Q: The target is an excisionase from Actinomycetota: MNNNQDNGKFLTVAEVAEMMRVSKMTVYRLVHSGELPAVRVGRSFRVHESAISAYLNSSTYAAG

The starting design is a 94-residue minibinder: SMTLEEVYEKYKKIIEEALEDAEENGTGEEMQDDFVSVLWFFIREASEAEGFTKGSYAELKERILALLEEKEDGLKNLEEYKRQLEKVMEMAEQ

Predicted complex (target, then binder):
Amino acid sequence: MNNNQDNGKFLTVAEVAEMMRVSKMTVYRLVHSGELPAVRVGRSFRVHESAISAYLNSSTYAAG
Amino acid sequence: SMTLEEVYEKYKKIIEEALEDAEENGTGEEMQDDFVSVLWFFIREASEAEGFTKGSYAELKERILALLEEKEDGLKNLEEYKRQLEKVMEMAEQ
Repeated sequence: MNNNQDNGKFLTVAEVAEMMRVSKMTVYRLVHSGELPAVRVGRSFRVHESAISAYLNSSTYAAG
Repeated sequence: SMTLEEVYEKYKKIIEEALEDAEENGTGEEMQDDFVSVLWFFIREASEAEGFTKGSYAELKERILALLEEKEDGLKNLEEYKRQLEKVMEMAEQ
């Protein structure tokens, strides 16, 4: 997989999960609930880095 | 807005395409992630569709399970796909 195309401003679910230190399934749930804004690209989600920062800053504790 | 059946027919095609890709290209994490993503897109649209009820989760799960079982001989990680389906539906229903 070529990280240069995906590492600019938008991340894959796997990259988000690693960054937030949660499971990929937790990331999918957060996207589904609307708590983590994401865009659809084909059959996948992409999450902008700023959405991750905003989510973490608004949370009372880190998602596990 | 779409009816539940219309949403299902739309996503049936998308799911079938993702499973065909997995048969041709392998069932590594990327193909499994695509399947899970499509399931969540499907559930989101289905939950907003006309005719959706809490009982629909079980019905939709059974329909997708049938699609997976059609791939029994071609999809080498079939049991993992079934487990992912179960987990997604369980989480969505909460």

What does the site look like?

A: The target presents K24, M25, Y28, R29 and H32 on helix, R40, S44 and F45 on strands, and G42 and R43 in a loop. All structures and binding outcomes here are computed, not measured.

Q: Each round changes the working design, the best so far. Should S to Y at position 37 be avoided?

A: Yes, predicted binding drops. Neither version of this helix 2 position gives a reliable binding pose, so contacts cannot say why.

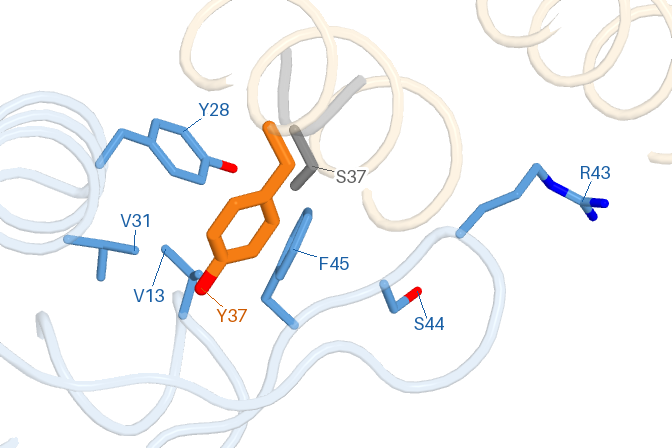
S to Y at binder position 37 with target Y28, R43 and F45; the old side chain is gray, the new one orange and target residues blue. These views use one predicted model apiece and draw its polar contacts as dashes; a bond that most other predictions lack is treated as absent in the text.

Q: Does R to Q at position 44 favour binding or disfavour it?

A: Neither, the predictions suggest. Removing this positive charge from helix 2 leaves the binder's placement uncertain, and the starting design stays.

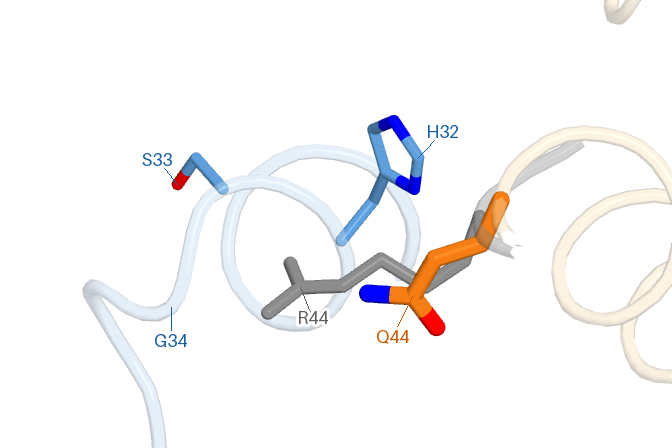
R to Q at binder position 44, with target H32, S33 and G34.

Q: Is E to D at position 45 a gain or a loss?

A: A predicted wash, so it is not kept. The acid on helix 2 shortens, and the binder still has no settled position.

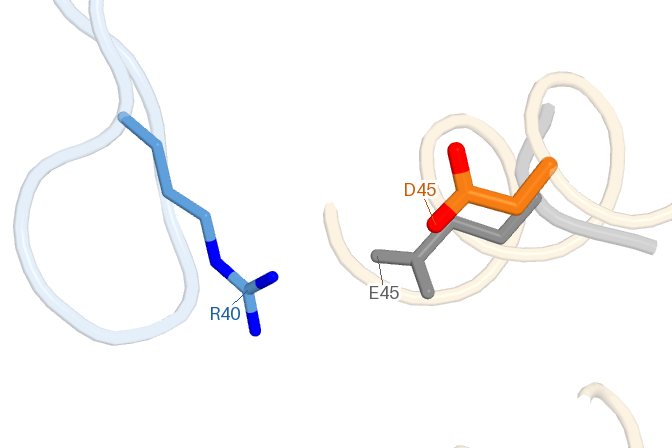
E to D at binder position 45, with target R40.

Q: With D to Q at position 21 and D to Y at position 33, is the binder stronger or weaker than the working design?

A: Weaker, as modelled. Helices 1 and 2 each lose an acid, which may suit this basic site poorly, but no dependable pose backs that up.

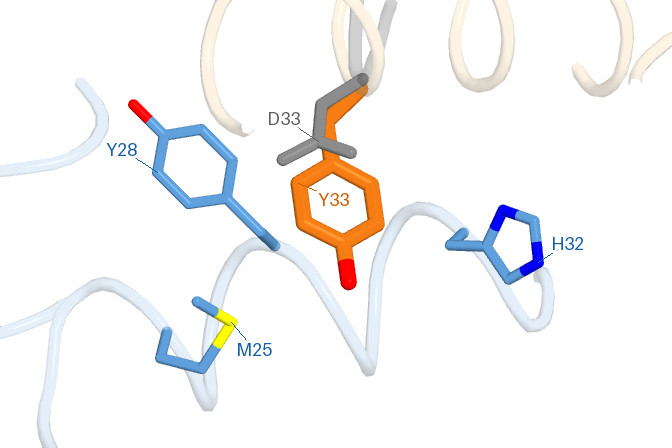
D to Y at binder position 33, with target M25, Y28 and H32 and the old binder laid onto the new pose.

Q: Would Y to A at position 11 with I to F at position 14 leave binding unaffected?

A: No, it is expected to drop. Helix 1 loses one ring and gains another, but the docking is too uncertain to explain the result.

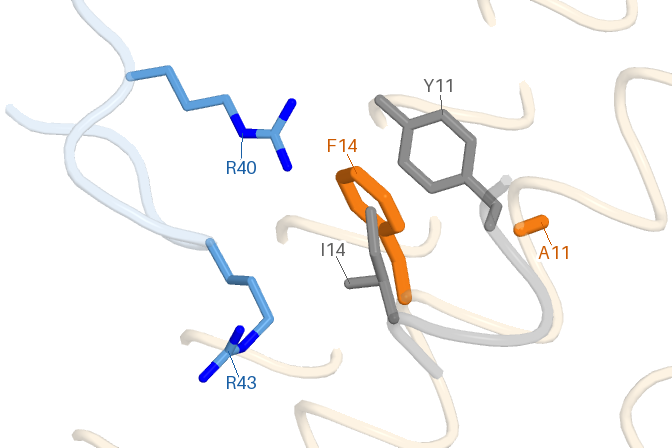
Y to A at binder position 11 and I to F at 14, with target R40 and R43.

Q: Should R to Q at position 44 with S to E at position 47 be avoided?

A: No, it boosts predicted binding, and both changes enter the working design. A well-defined pose appears, with binder E47 on helix 2 hydrogen bonding to target H32, which binder Q44 only grazes. Since Q44 alone is neutral, glutamate probably makes the difference, perhaps by reaching farther than serine.

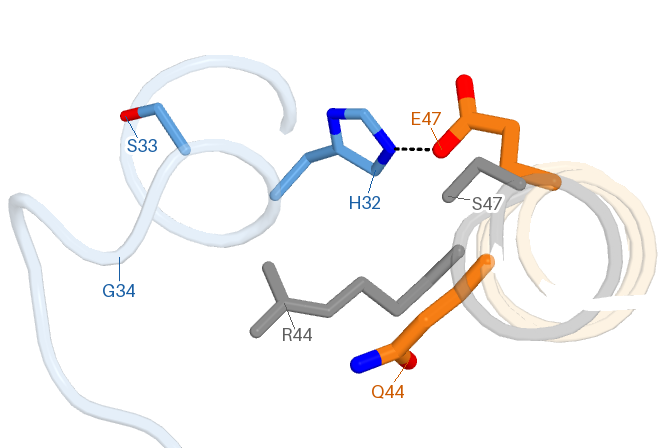
R to Q at binder position 44 and S to E at 47, with target H32.

Q: Does W to I at position 40 favour binding or disfavour it?

A: The predictions disfavour it. Binder W40, on helix 2, rests against target Y28, H32 and F45, and with isoleucine the pose becomes unreliable. A broad indole probably spans these rings better.

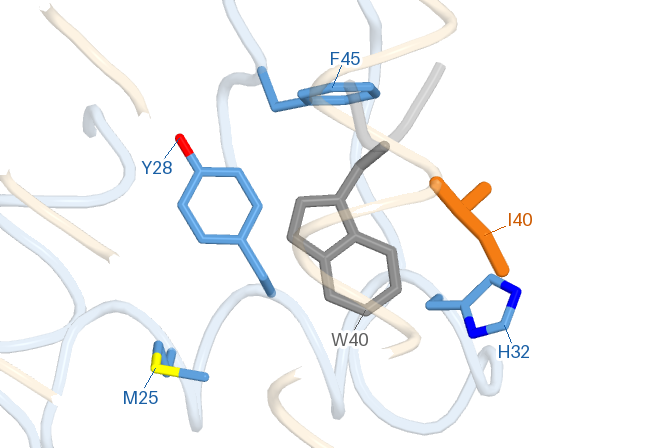
W to I at binder position 40, with target Y28, H32 and F45.

Q: Is F to R at position 41 with V to L at position 88 a gain or a loss?

A: A large predicted loss, with no clear pose left. Beforehand, binder F41 on helix 2 lies against target R40, R43, S44 and F45, and V88 on helix 4 meets target M25. An arginine among arginines may be repelled, though leucine could share the blame.

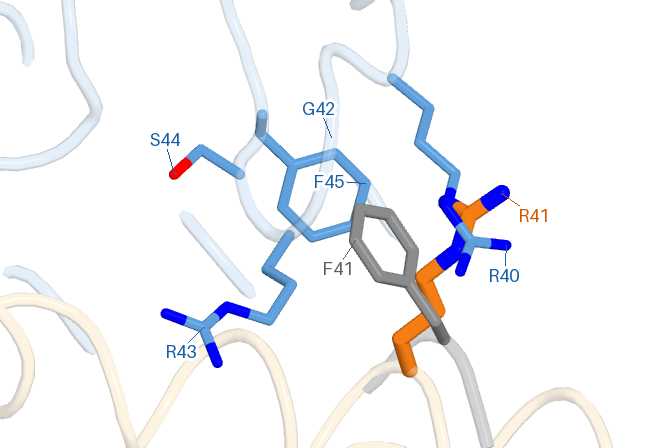
F to R at binder position 41, laid onto the earlier pose, with target R40, R43 and F45.

Q: Is the binder stronger or weaker with F to Y at position 41 and M to D at position 91?

A: Much weaker, as computed, and its placement turns doubtful. Binder M91 on helix 4 normally nestles against target M25 and R29. A short acid may lose that packing, or tyrosine's hydroxyl may fit poorly; this round cannot separate them.

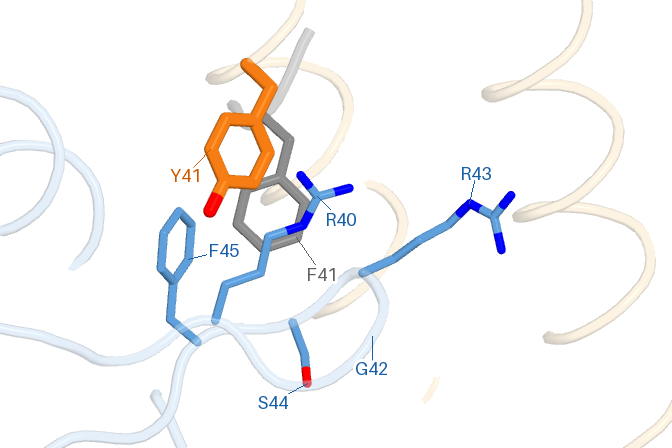
F to Y at binder position 41, with target R40, R43 and F45.

Q: Would F to Q at position 41 with Q to R at position 44 leave binding unaffected?

A: No, predicted binding falls sharply, and no trustworthy pose remains. The binder gives up the F41 ring and regains a positive charge near target H32. Either change, or their combination, could be responsible.

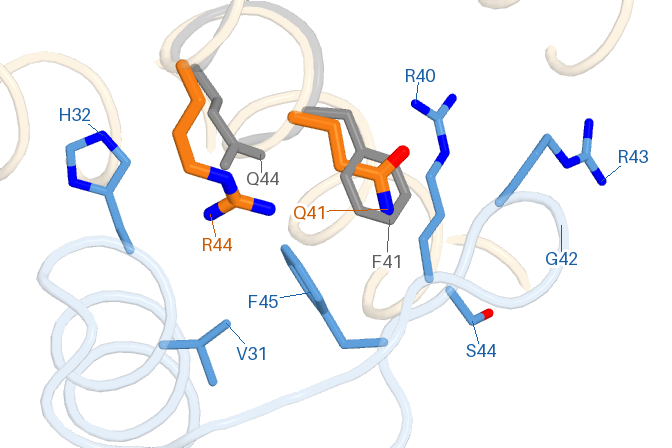
F to Q at binder position 41 and Q to R at 44, laid onto the earlier pose, with target H32, R40 and R43.

Q: Should W to H at position 40 with K to M at position 87 be avoided?

A: Yes, modelled binding drops and the docking becomes uncertain. Histidine probably covers less of the target's aromatic patch than tryptophan does. However, binder K87 on helix 4 leans on target M25, so replacing it may matter too.

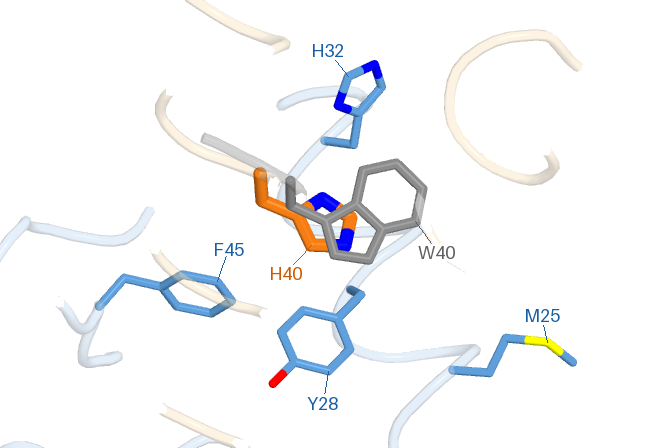
W to H at binder position 40, with target Y28, H32 and F45.

Q: Does F to Q at position 41 with R to K at position 83 favour binding or disfavour it?

A: It strongly favours predicted binding, and both changes are kept. Binder Q41 still fits against target R40, R43 and F45, and its amide adds hydrogen bonds to the backbone of target R43 and S44, which a phenyl ring cannot make. Binder S37 trades its hydrogen bond to target Y28 for one to the R43 backbone, and now packs against Y28.

Position 83, on helix 4, makes no lasting target contact either way. That points to Q41 as the likely source, and to R44 as the problem in its earlier pairing, though Q41 is never tested alone.

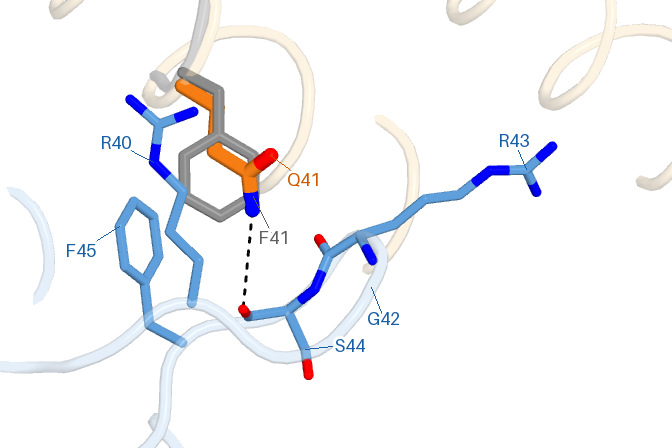
F to Q at binder position 41, with target R40, R43, S44 and F45.

Q: Is W to L at position 40 a gain or a loss?

A: A large computed loss. Leucine still reaches target Y28, H32 and F45, and adds V31, but binder D34 loses its salt bridge to target R43 and binder S37 its bond to that residue's backbone. The smaller side chain seems to let the interface shift.

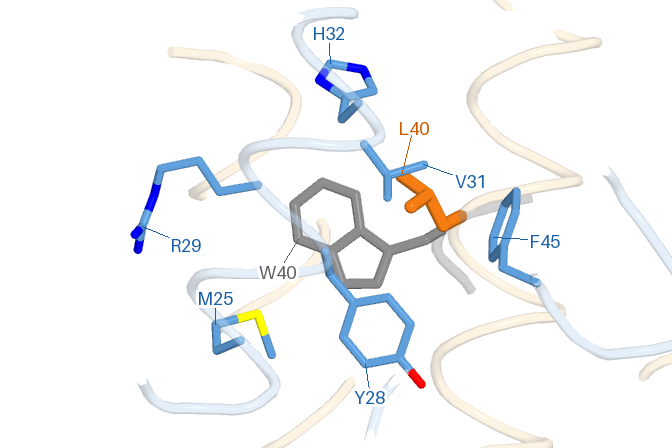
W to L at binder position 40, with target Y28, V31, H32 and F45.

Q: Is the binder stronger or weaker with Q to E at position 41 and E to M at position 47?

A: Far weaker in the predictions, and without a credible pose. Glutamate cannot donate hydrogen bonds to the target backbone as glutamine can, and methionine is a poor replacement for E47's bond to target H32. Both may contribute.

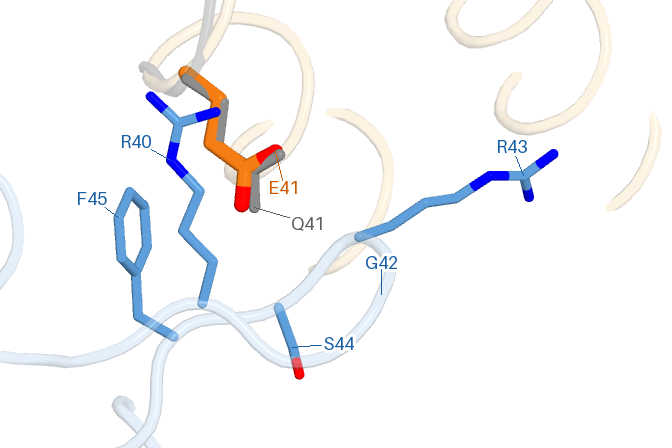
Q to E at binder position 41, laid onto the earlier pose, with target R40, R43 and S44.

Q: Would A to Q at position 18 leave binding unaffected?

A: No, it is predicted to fall steeply. Either residue on helix 1 only brushes target R43, yet binder D21 and D34 lose their salt bridges to it, and binder Q41 loses its bond to target S44. The extra bulk may disturb the arrangement around that arginine.

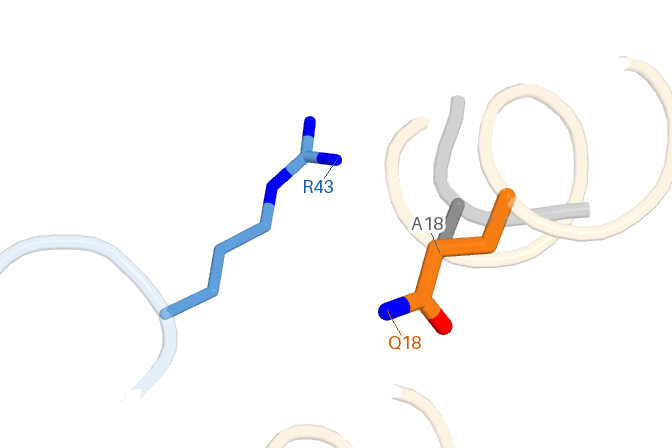
A to Q at binder position 18, with target R43.

Q: Should D to A at position 34 be avoided?

A: Yes, computed binding drops greatly. Binder D34 on helix 2 sits against target R43 and forms a salt bridge with it, while alanine holds no contact. As a lone change, this is good evidence that the charge pair matters.

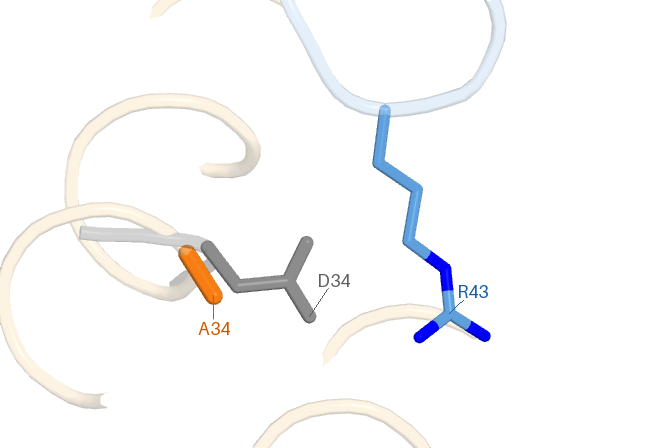
D to A at binder position 34, with target R43.

Q: Does D to E at position 34 with E to L at position 47 favour binding or disfavour it?

A: It heavily disfavours modelled binding, and the pose is no longer dependable. The longer acid may meet target R43 awkwardly, and leucine cannot hydrogen bond to target H32. The share of each is unknown.

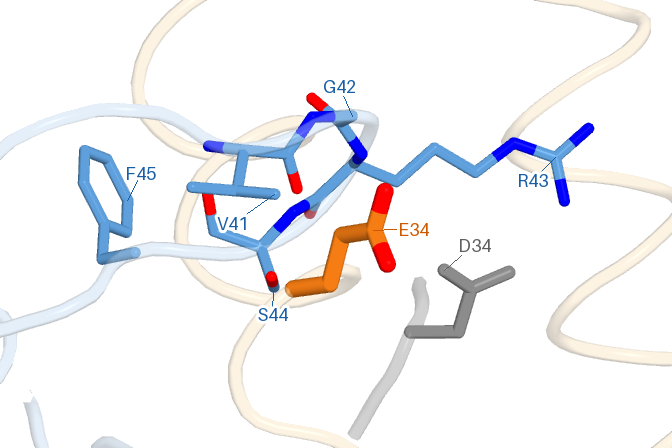
D to E at binder position 34, laid onto the earlier pose, with target G42, R43 and S44.

Q: Is D to E at position 21 with Q to R at position 44 a gain or a loss?

A: A large predicted loss. Binder E21 keeps the salt bridge to target R43. Position 44, though, loses its hydrogen bond to target R40 and merely skims H32 and F45, while binder Q41 loses its packing against target R43 and its bond to S44. Repulsion between binder R44 and target R40 is plausible, but not isolated here.

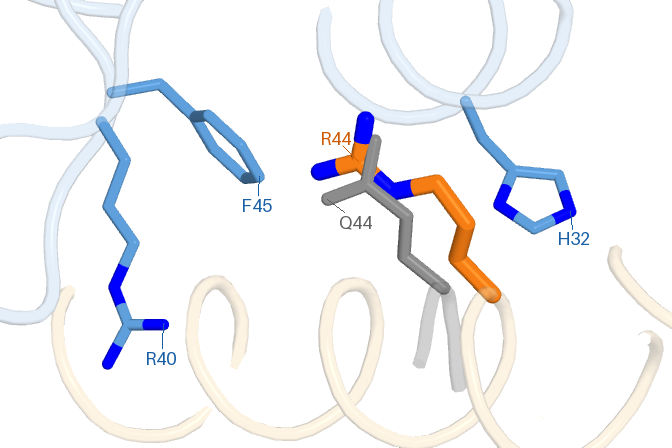
Q to R at binder position 44, with target H32, R40 and F45.

Q: With E to D at position 45, is the binder stronger or weaker than the present working design?

A: Stronger, as predicted, and the change is kept. Aspartate retains the salt bridge to target R40 without glutamate's packing there, and binder E47 now also rests against target H32. The same change is neutral in the starting design, so the shorter acid probably helps only once the surrounding interface is in place.

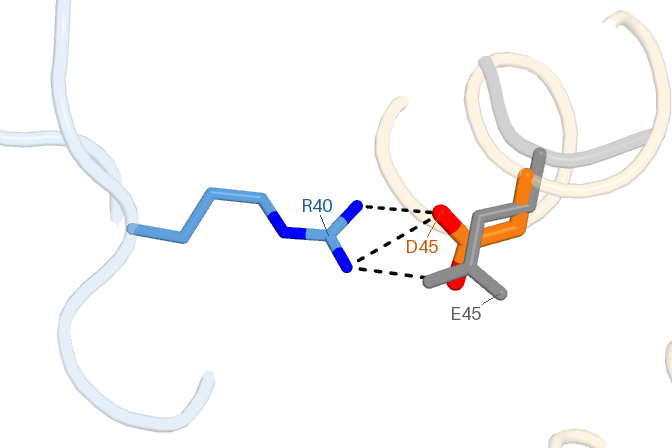
E to D at binder position 45, with target R40.

Q: Which design comes out best overall?

A: The one carrying Q41, Q44, D45, E47 and K83, which has a confidently modelled interface and far better predicted binding than the start: SMTLEEVYEKYKKIIEEALEDAEENGTGEEMQDDFVSVLWQFIQDAEEAEGFTKGSYAELKERILALLEEKEDGLKNLEEYKKQLEKVMEMAEQ

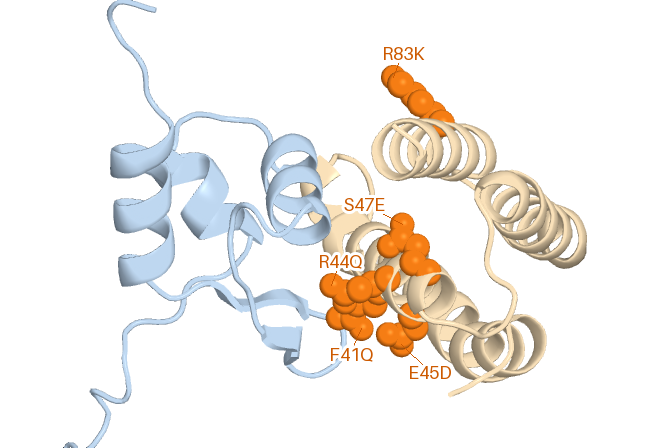
The final complex, with the target pale blue, the binder pale orange and side chains that differ from the start as orange spheres.

Q: What does this target want from a binder?

A: The predictions favour acids facing its basic residues: binder D21 and D34 at target R43, D45 at target R40, and D33 at target K24. They favour tryptophan at binder position 40, spanning target M25, Y28, H32 and F45, with binder V36, K87, V88 and M91 gathered around M25. Hydrogen bonds complete the fit, from binder S37 and Q41 to the target backbone at G42 to S44, from Q44 to target R40, and from E47 to target H32.

They disfavour smaller side chains at binder position 40, extra bulk at 18 or 37, and losing the acid at 34. On the less certain evidence of paired changes, they also disfavour a charge at 41, arginine at 44 alongside Q41, and nonpolar residues at 47.